The target is ferredoxin from Parafrankia.

Target sequence: MPFVITSACIDVKDGACLGGGCPADCIYEGNRKMYINPDECTECGACAVACPVGAAMIDEMVPDEEQDFIKSEELFFSEVLPGRDEPLGEPGGAAEVGKINADSEFVAAYKK

Starting nanobody, numbered sequentially along the chain: QVQLQESGGGLVQAGESLRLSCAASGGSINLFLMGWFRQAPGKEREFVASIFIKYEKTYAMDFVKGRFTISRDNSKNTLYLQMNSLKPEDTAVYYCAALRIYTKDEEYYQEAYWGQGTQVTVSS

Folding the sequences together gives this model.
Amino acid sequence: MPFVITSACIDVKDGACLGGGCPADCIYEGNRKMYINPDECTECGACAVACPVGAAMIDEMVPDEEQDFIKSEELFFSEVLPGRDEPLGEPGGAAEVGKINADSEFVAAYKK
Amino acid sequence: QVQLQESGGGLVQAGESLRLSCAASGGSINLFLMGWFRQAPGKEREFVASIFIKYEKTYAMDFVKGRFTISRDNSKNTLYLQMNSLKPEDTAVYYCAALRIYTKDEEYYQEAYWGQGTQVTVSS
Repeated sequence: MPFVITSACIDVKDGACLGGGCPADCIYEGNRKMYINPDECTECGACAVACPVGAAMIDEMVPDEEQDFIKSEELFFSEVLPGRDEPLGEPGGAAEVGKINADSEFVAAYKK
Repeated sequence: QVQLQESGGGLVQAGESLRLSCAASGGSINLFLMGWFRQAPGKEREFVASIFIKYEKTYAMDFVKGRFTISRDNSKNTLYLQMNSLKPEDTAVYYCAALRIYTKDEEYYQEAYWGQGTQVTVSS
């Protein structure tokens, strides 16, 4: 059960989850939010501890009103994002990829 | 509210063992996850190991796998890190951390807590 980054991260992107906080290096930077790749996540929980706004949650504990973020995380990696020709898939590490200048459709339209 | 107190750090020779403890107090009933992080001088804090309290599922980083063991004592609400075969590279301040998760009025709350750290120094 992977961790999911929810609405509290939108337009914040503190970045504490990136440093020594993700052993799989599976947290990718989008325009408005950080995204956890659900296929790369090892479920260690480090990102949830590190995040100062409490945005990272295990998917089992995601509140009903935040459930759309579970699918949003999946789609960020499985759909072709604006400005790209192919889905991100499993890039194998966020540090080599750098900032993704896009968001999932759900996050891009999210009204805070 | 939740307070974490580390102990057990110190100076040891390479190859020796050390056991760190982290006592949780002040409303620890809803702890979901506990873990150890470390920070060496001039470096960023890095994750070491974690345990999901309810499920007793553990994770440890590859650089300590087979050498460090995370565990807990349910009766004392205490987290441990058994560190064997210590190397000079393990020299750091070790921090205990915890994640509390609860629901109030159908809203989800997640709170992180950190200890003050305990120094581990491994000489060659």

The structures and effects described here come from computation, so they are predictions that no experiment has checked.

Problem: What do F32L and L99E do to the starting nanobody, our first baseline?

Solution: They bring a large predicted loss. In the baseline, Phe32 in CDR1 rests against the target's Ile58, and Leu99 in CDR3 covers its Ala48 and Val49. The variant cannot be placed with confidence. A charge on that nonpolar patch is a plausible cause, though the mutations are not separated.

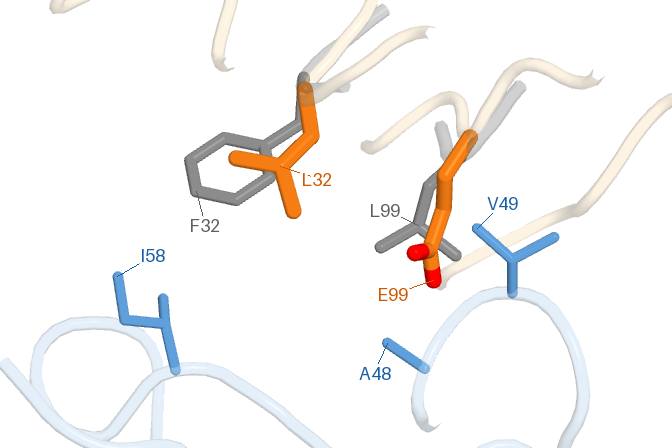
L99E and F32L near the target's Ala48, Val49 and Ile58, with old side chains gray, new ones orange and target residues blue. Only one of the repeated predictions is pictured each time, with dashes for its possible hydrogen bonds; only those that persist from model to model count as bonds in the text.

Problem: What about F32I with Y59F?

Solution: Computed binding holds steady. Ile32 lets go of the target's Ile58. In CDR2, Phe59 keeps Tyr59's contacts with the target's Thr42 and Cys44 but not Pro23, while the binder's Tyr55 picks up the target's Met1. Neither lost contact seems essential.

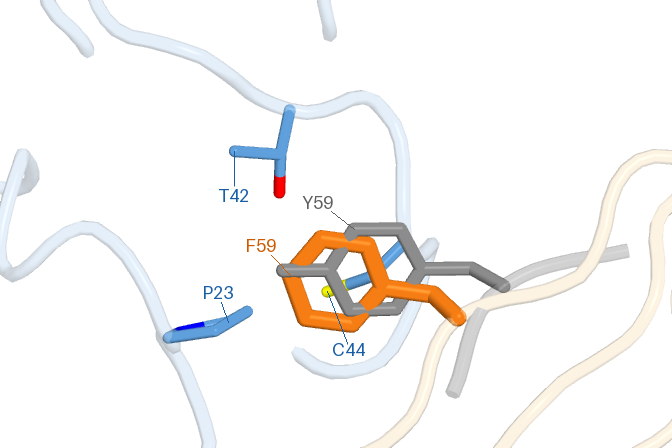
Y59F beside the target's Pro23, Thr42 and Cys44.

Problem: How do F32Y and Y59Q fare?

Solution: Computed binding goes down. Both mutations add polarity where rings lay against the target, at Ile58 and around Cys44. That may be unwelcome, but without a reliable pose the cause stays open.

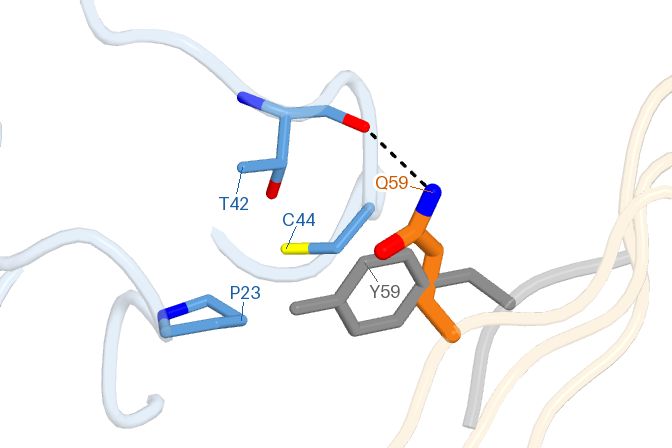
Y59Q beside the target's Pro23, Thr42 and Cys44.

Problem: What follows from Y55R and Y59V?

Solution: The prediction is essentially unchanged. In CDR2, Tyr55 only grazes the target's Glu60, whereas Arg55 forms salt bridges with both Glu43 and Glu60. The smaller Val59 keeps the target's Pro23 and Cys44 but loses Thr42, and the binder's Leu33 leaves the target's Gly45. These changes may cancel, or the salt bridges may be worth little.

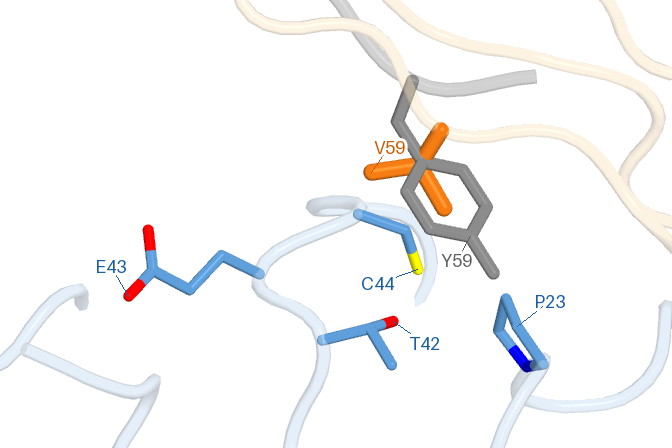
Y59V with the target's Pro23, Thr42, Glu43 and Cys44.

Problem: What happens with Y59L, L99I and Y108L?

Solution: The trio gives a predicted loss and an uncertain pose. Tyr108 in CDR3 normally lies on the target's Met61 and Pro63. All three replacements are hydrophobic, which suggests that shape matters too.

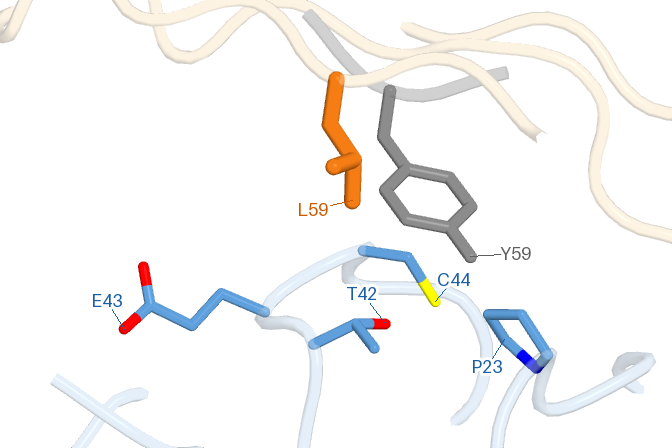
Y59L with the target's Pro23, Thr42, Glu43 and Cys44.

Problem: And with F32E, L99Y and Y108S?

Solution: Computed binding falls sharply, leaving no trustworthy pose. Glu32 brings charge toward the target's Ile58, Tyr99 adds bulk at its Ala48 and Val49, and Ser108 removes the ring over its Met61 and Pro63. Any of these could hurt.

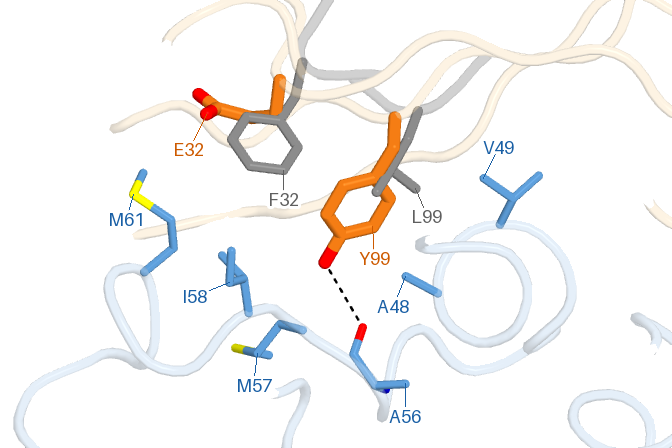
L99Y and F32E near the target's Ala48, Val49, Ile58 and Met61.

Problem: What do Y108W and Q110Y do?

Solution: The result is a predicted loss, with no dependable placement. Gln110 in CDR3 normally hydrogen-bonds to the backbone of the target's Ala56. A rigid ring might not reproduce that bond, though the larger Trp108 could also be responsible.

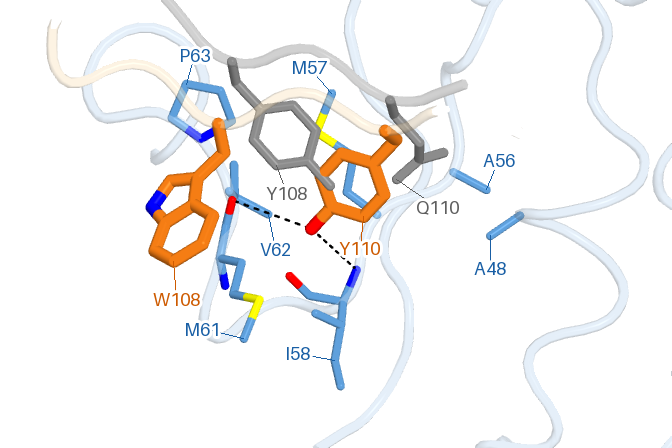
Q110Y and Y108W near the target's Ala56, Met61 and Pro63.

Problem: What if Y108W comes with Y59A instead?

Solution: Computed binding stays level. Trp108 keeps the target's Met61 and Pro63 and adds Met57, while Ala59 retains only Cys44. Since tryptophan can fit here, Q110Y becomes the likelier cause of the previous loss.

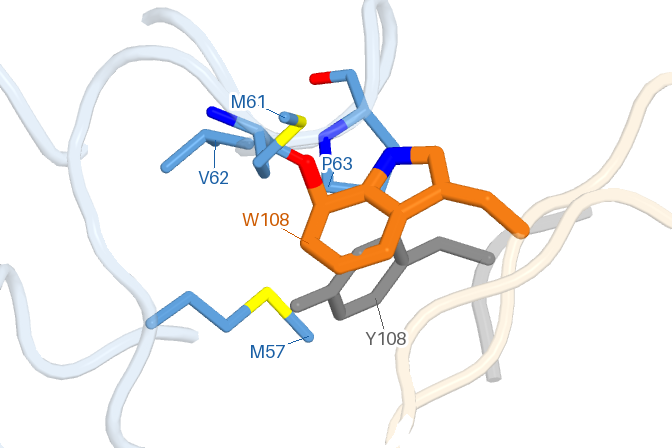
Y108W with the target's Met57, Met61, Val62 and Pro63.

Problem: How do F52A and Y108L fare?

Solution: A large predicted loss follows, and the pose is unresolved. Phe52 in CDR2 spans the target's Phe3, Glu43 and Cys44, which alanine is too small to do. Leu108 also removes a ring, so both may contribute.

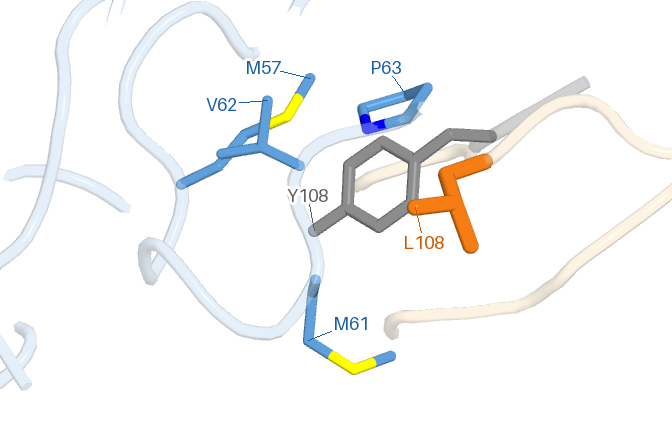
Y108L, with the variant laid onto the baseline's pose, near the target's Met57, Met61 and Pro63.

Problem: What comes of F52Y and E107T?

Solution: Computed binding goes up, and this becomes the baseline. Tyr52 keeps the target's Phe3 and Glu43, loses Cys44, and adds a hydrogen bond to the Glu43 backbone. Position 107 in CDR3 has no stable contact before or after. The new bond is the visible explanation, although removing a negative charge near an acidic target could also help.

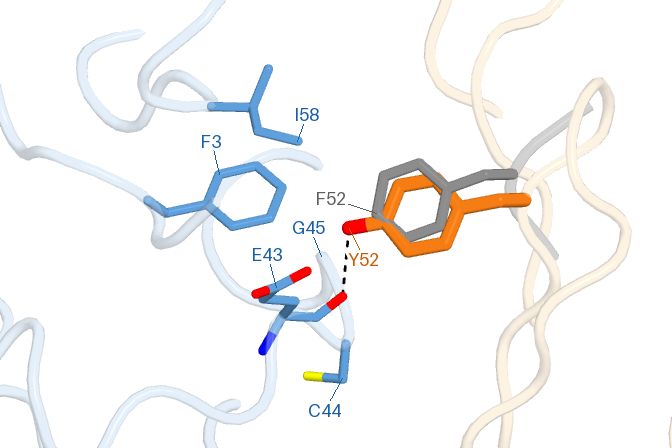
F52Y with the target's Phe3, Glu43 and Cys44.

Problem: What do Y52H and Y108I do?

Solution: They produce a predicted loss. His52 preserves the bond to the target's Glu43 backbone but gives up the packing on Phe3 and Glu43. Tyr108 covers the target's Met57, Met61 and Pro63 in this baseline, and Ile108 reaches only Met61. Reduced coverage at either site could account for the result.

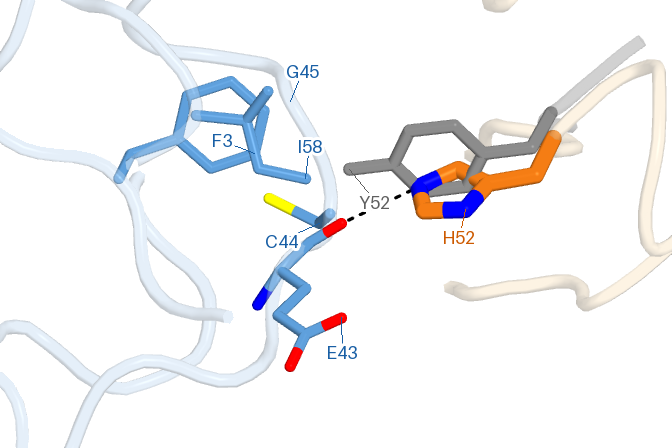
Y52H with the target's Phe3, Glu43 and Cys44.

Problem: What about L33T and S50L?

Solution: Computed binding drops steeply, and no convincing pose emerges. Leu33 in CDR1 sits on the target's Gly45, and Ser50 in CDR2 hydrogen-bonds to its Cys44 backbone. Leucine's side chain cannot make that bond and may crowd the loop, while threonine offers less nonpolar surface.

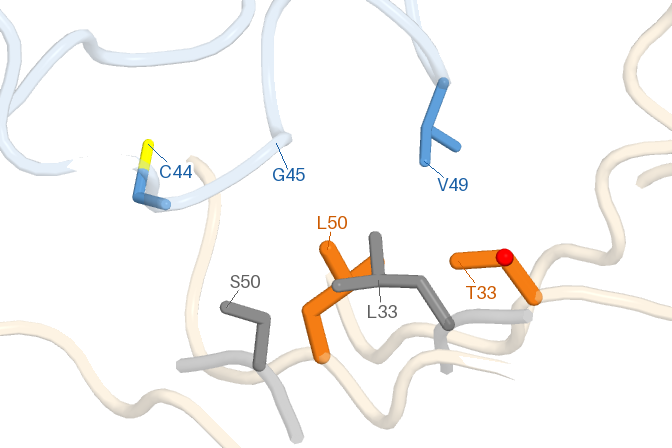
S50L and L33T near the target's Cys44, Gly45 and Val49.

Problem: How does F32L fare with Y59F?

Solution: There is no real predicted change. Leu32 loses the target's Ile58. Phe59 still lies against its Thr42, Glu43 and Cys44, but lacks the bond Tyr59 now makes to the Thr42 backbone. The binder's Met61 gains the target's Gly21 and Cys22, while Leu99 loses the target's Val49. Tolerance of Leu32 here points toward L99E as the trouble in the first trial.

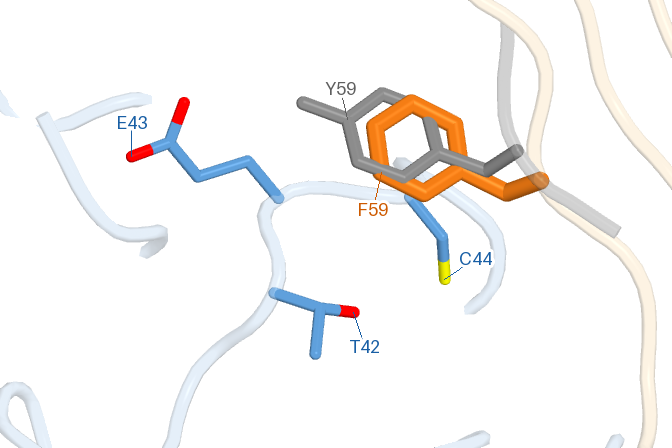
Y59F with the target's Thr42, Glu43 and Cys44.

Problem: What happens with I29S and A112S?

Solution: The pair earns a predicted gain and is carried forward. In CDR3, Ser112 keeps alanine's contact with the target's Val49 and adds a hydrogen bond to its backbone, a plausible benefit of a small hydroxyl. Position 29 in CDR1 makes no lasting contact either way. The binder's Phe32 also shifts from the target's Ile58 to Met61, and the binder's own Met61 gains the target's Cys22, so credit is uncertain.

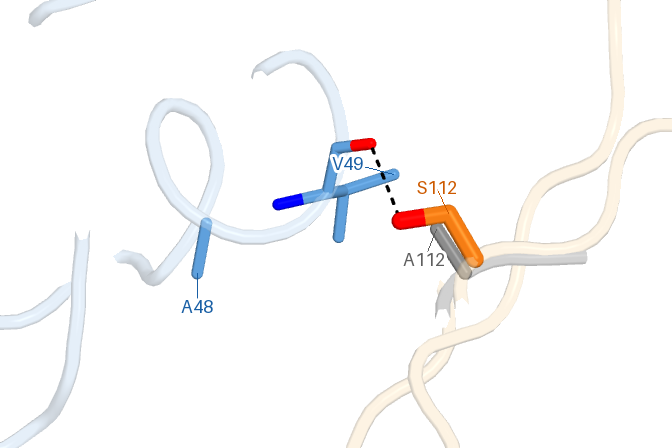
A112S beside the target's Ala48 and Val49.

Problem: What do M34E, I101T and Q110N do?

Solution: Computed binding goes down, which the contacts do not explain. Thr101 in CDR3 still touches the target's Met61, Asn110 keeps the bond to its Ala56 and adds Gly54, and Tyr108 gains its Pro63. Position 34 in CDR1 has no stable target contact but usually faces a nanobody's core, where glutamate could be disruptive.

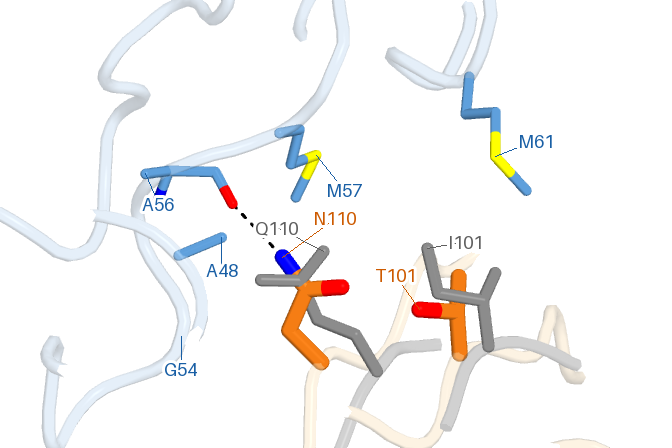
Q110N and I101T near the target's Gly54, Ala56 and Met61.

Problem: What comes of S50D and T103Y?

Solution: Computed binding rises, making this the new baseline. Asp50 gives up serine's bond to the target's Cys44 and only brushes Cys44, Gly45 and Ala46. Neither residue at 103 in CDR3 engages the target steadily. In the framework, Phe37 gains the target's Ala50 and Met61 gains its Gly20, while Phe47 loses its Cys44. The binder may sit better, but the mutated residues' contacts offer no explanation.

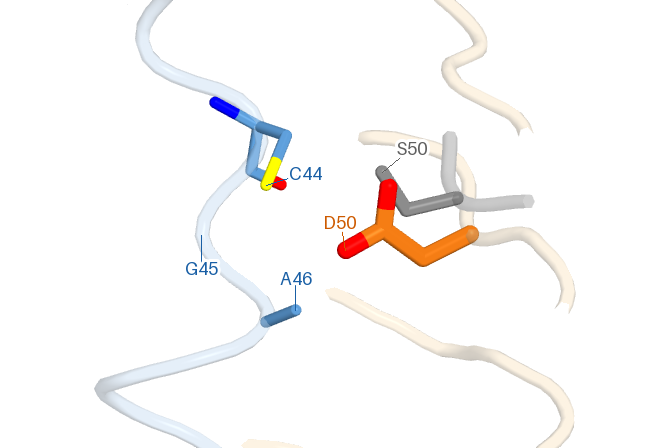
S50D beside the target's Cys44, Gly45 and Ala46.

Problem: How do Y55D, K57R and R100E fare?

Solution: They yield a predicted gain, and all three join the baseline. Lys57 in CDR2 has by now lost its starting salt bridge to the target's Glu43, and Arg57 restores it, perhaps through its longer reach and broader charged group. Positions 55 and 100 lack stable contacts before and after, though indirect effects remain possible.

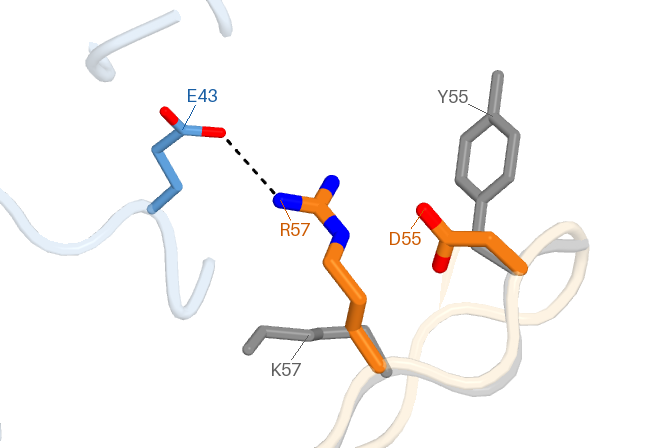
K57R and Y55D with the target's Glu43.

Problem: What about F32L with E106D?

Solution: Computed binding stays about where it is, so the baseline stands. Leu32 loses phenylalanine's contact with the target's Met61, and position 106 in CDR3 has no consistent contact in either form. Again, the ring at 32 looks dispensable.

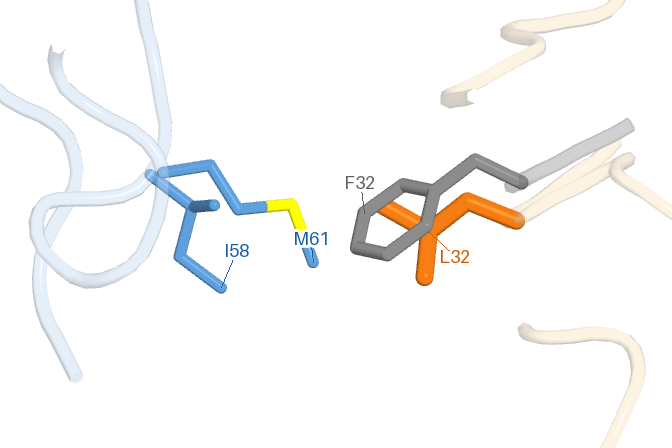
F32L near the target's Ile58 and Met61.

The best design carries I29S, S50D, F52Y, Y55D, K57R, R100E, T103Y, E107T and A112S. It shows a large predicted gain over the start, with a confidently modelled interface.

Final sequence: QVQLQESGGGLVQAGESLRLSCAASGGSSNLFLMGWFRQAPGKEREFVADIYIKDERTYAMDFVKGRFTISRDNSKNTLYLQMNSLKPEDTAVYYCAALEIYYKDETYYQESYWGQGTQVTVSS

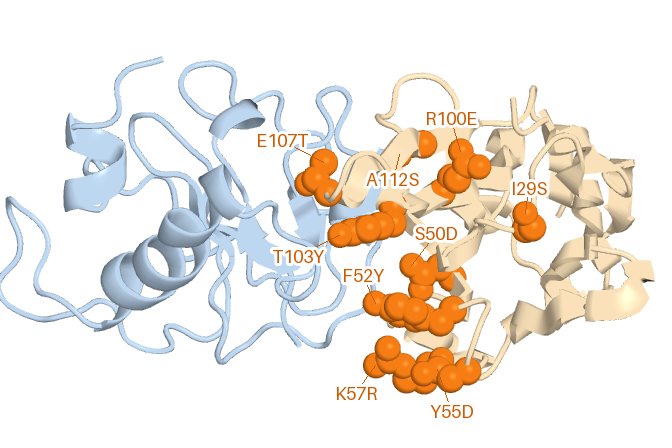
The final complex, with the target pale blue, the binder pale orange and side chains that differ from the start as orange spheres.

The predictions favor a binder that combines nonpolar coverage with hydrogen bonds to the target's backbone. Along the target's Thr42 to Gly45 loop, they favor tyrosine at binder position 52 and arginine at 57, both engaging Glu43, with Leu33 over Gly45. Tyr59 bonds to the target's Thr42, although phenylalanine, valine and alanine all appear there in neutral variants.

The target's helix around Ala46 to Ala50 suits the binder's hydrophobic Phe37, Leu99 and Trp114, plus a small serine at 112 that bonds to the Ala48 and Val49 backbone. The binder's Phe47 makes a backbone bond to the target's Gly20, and its Met61 covers the target's Gly20 and Pro23. The target's Met61 is best met by Ile101 and a large aromatic at 108, with Gln110 bonding to the target's Ala56 nearby.

Since every trial combines mutations, the warnings are tentative. The predictions argue against replacing Leu99, shrinking the rings at 52 or 108, putting leucine at 50 or tyrosine at 110, and placing a charge at 34.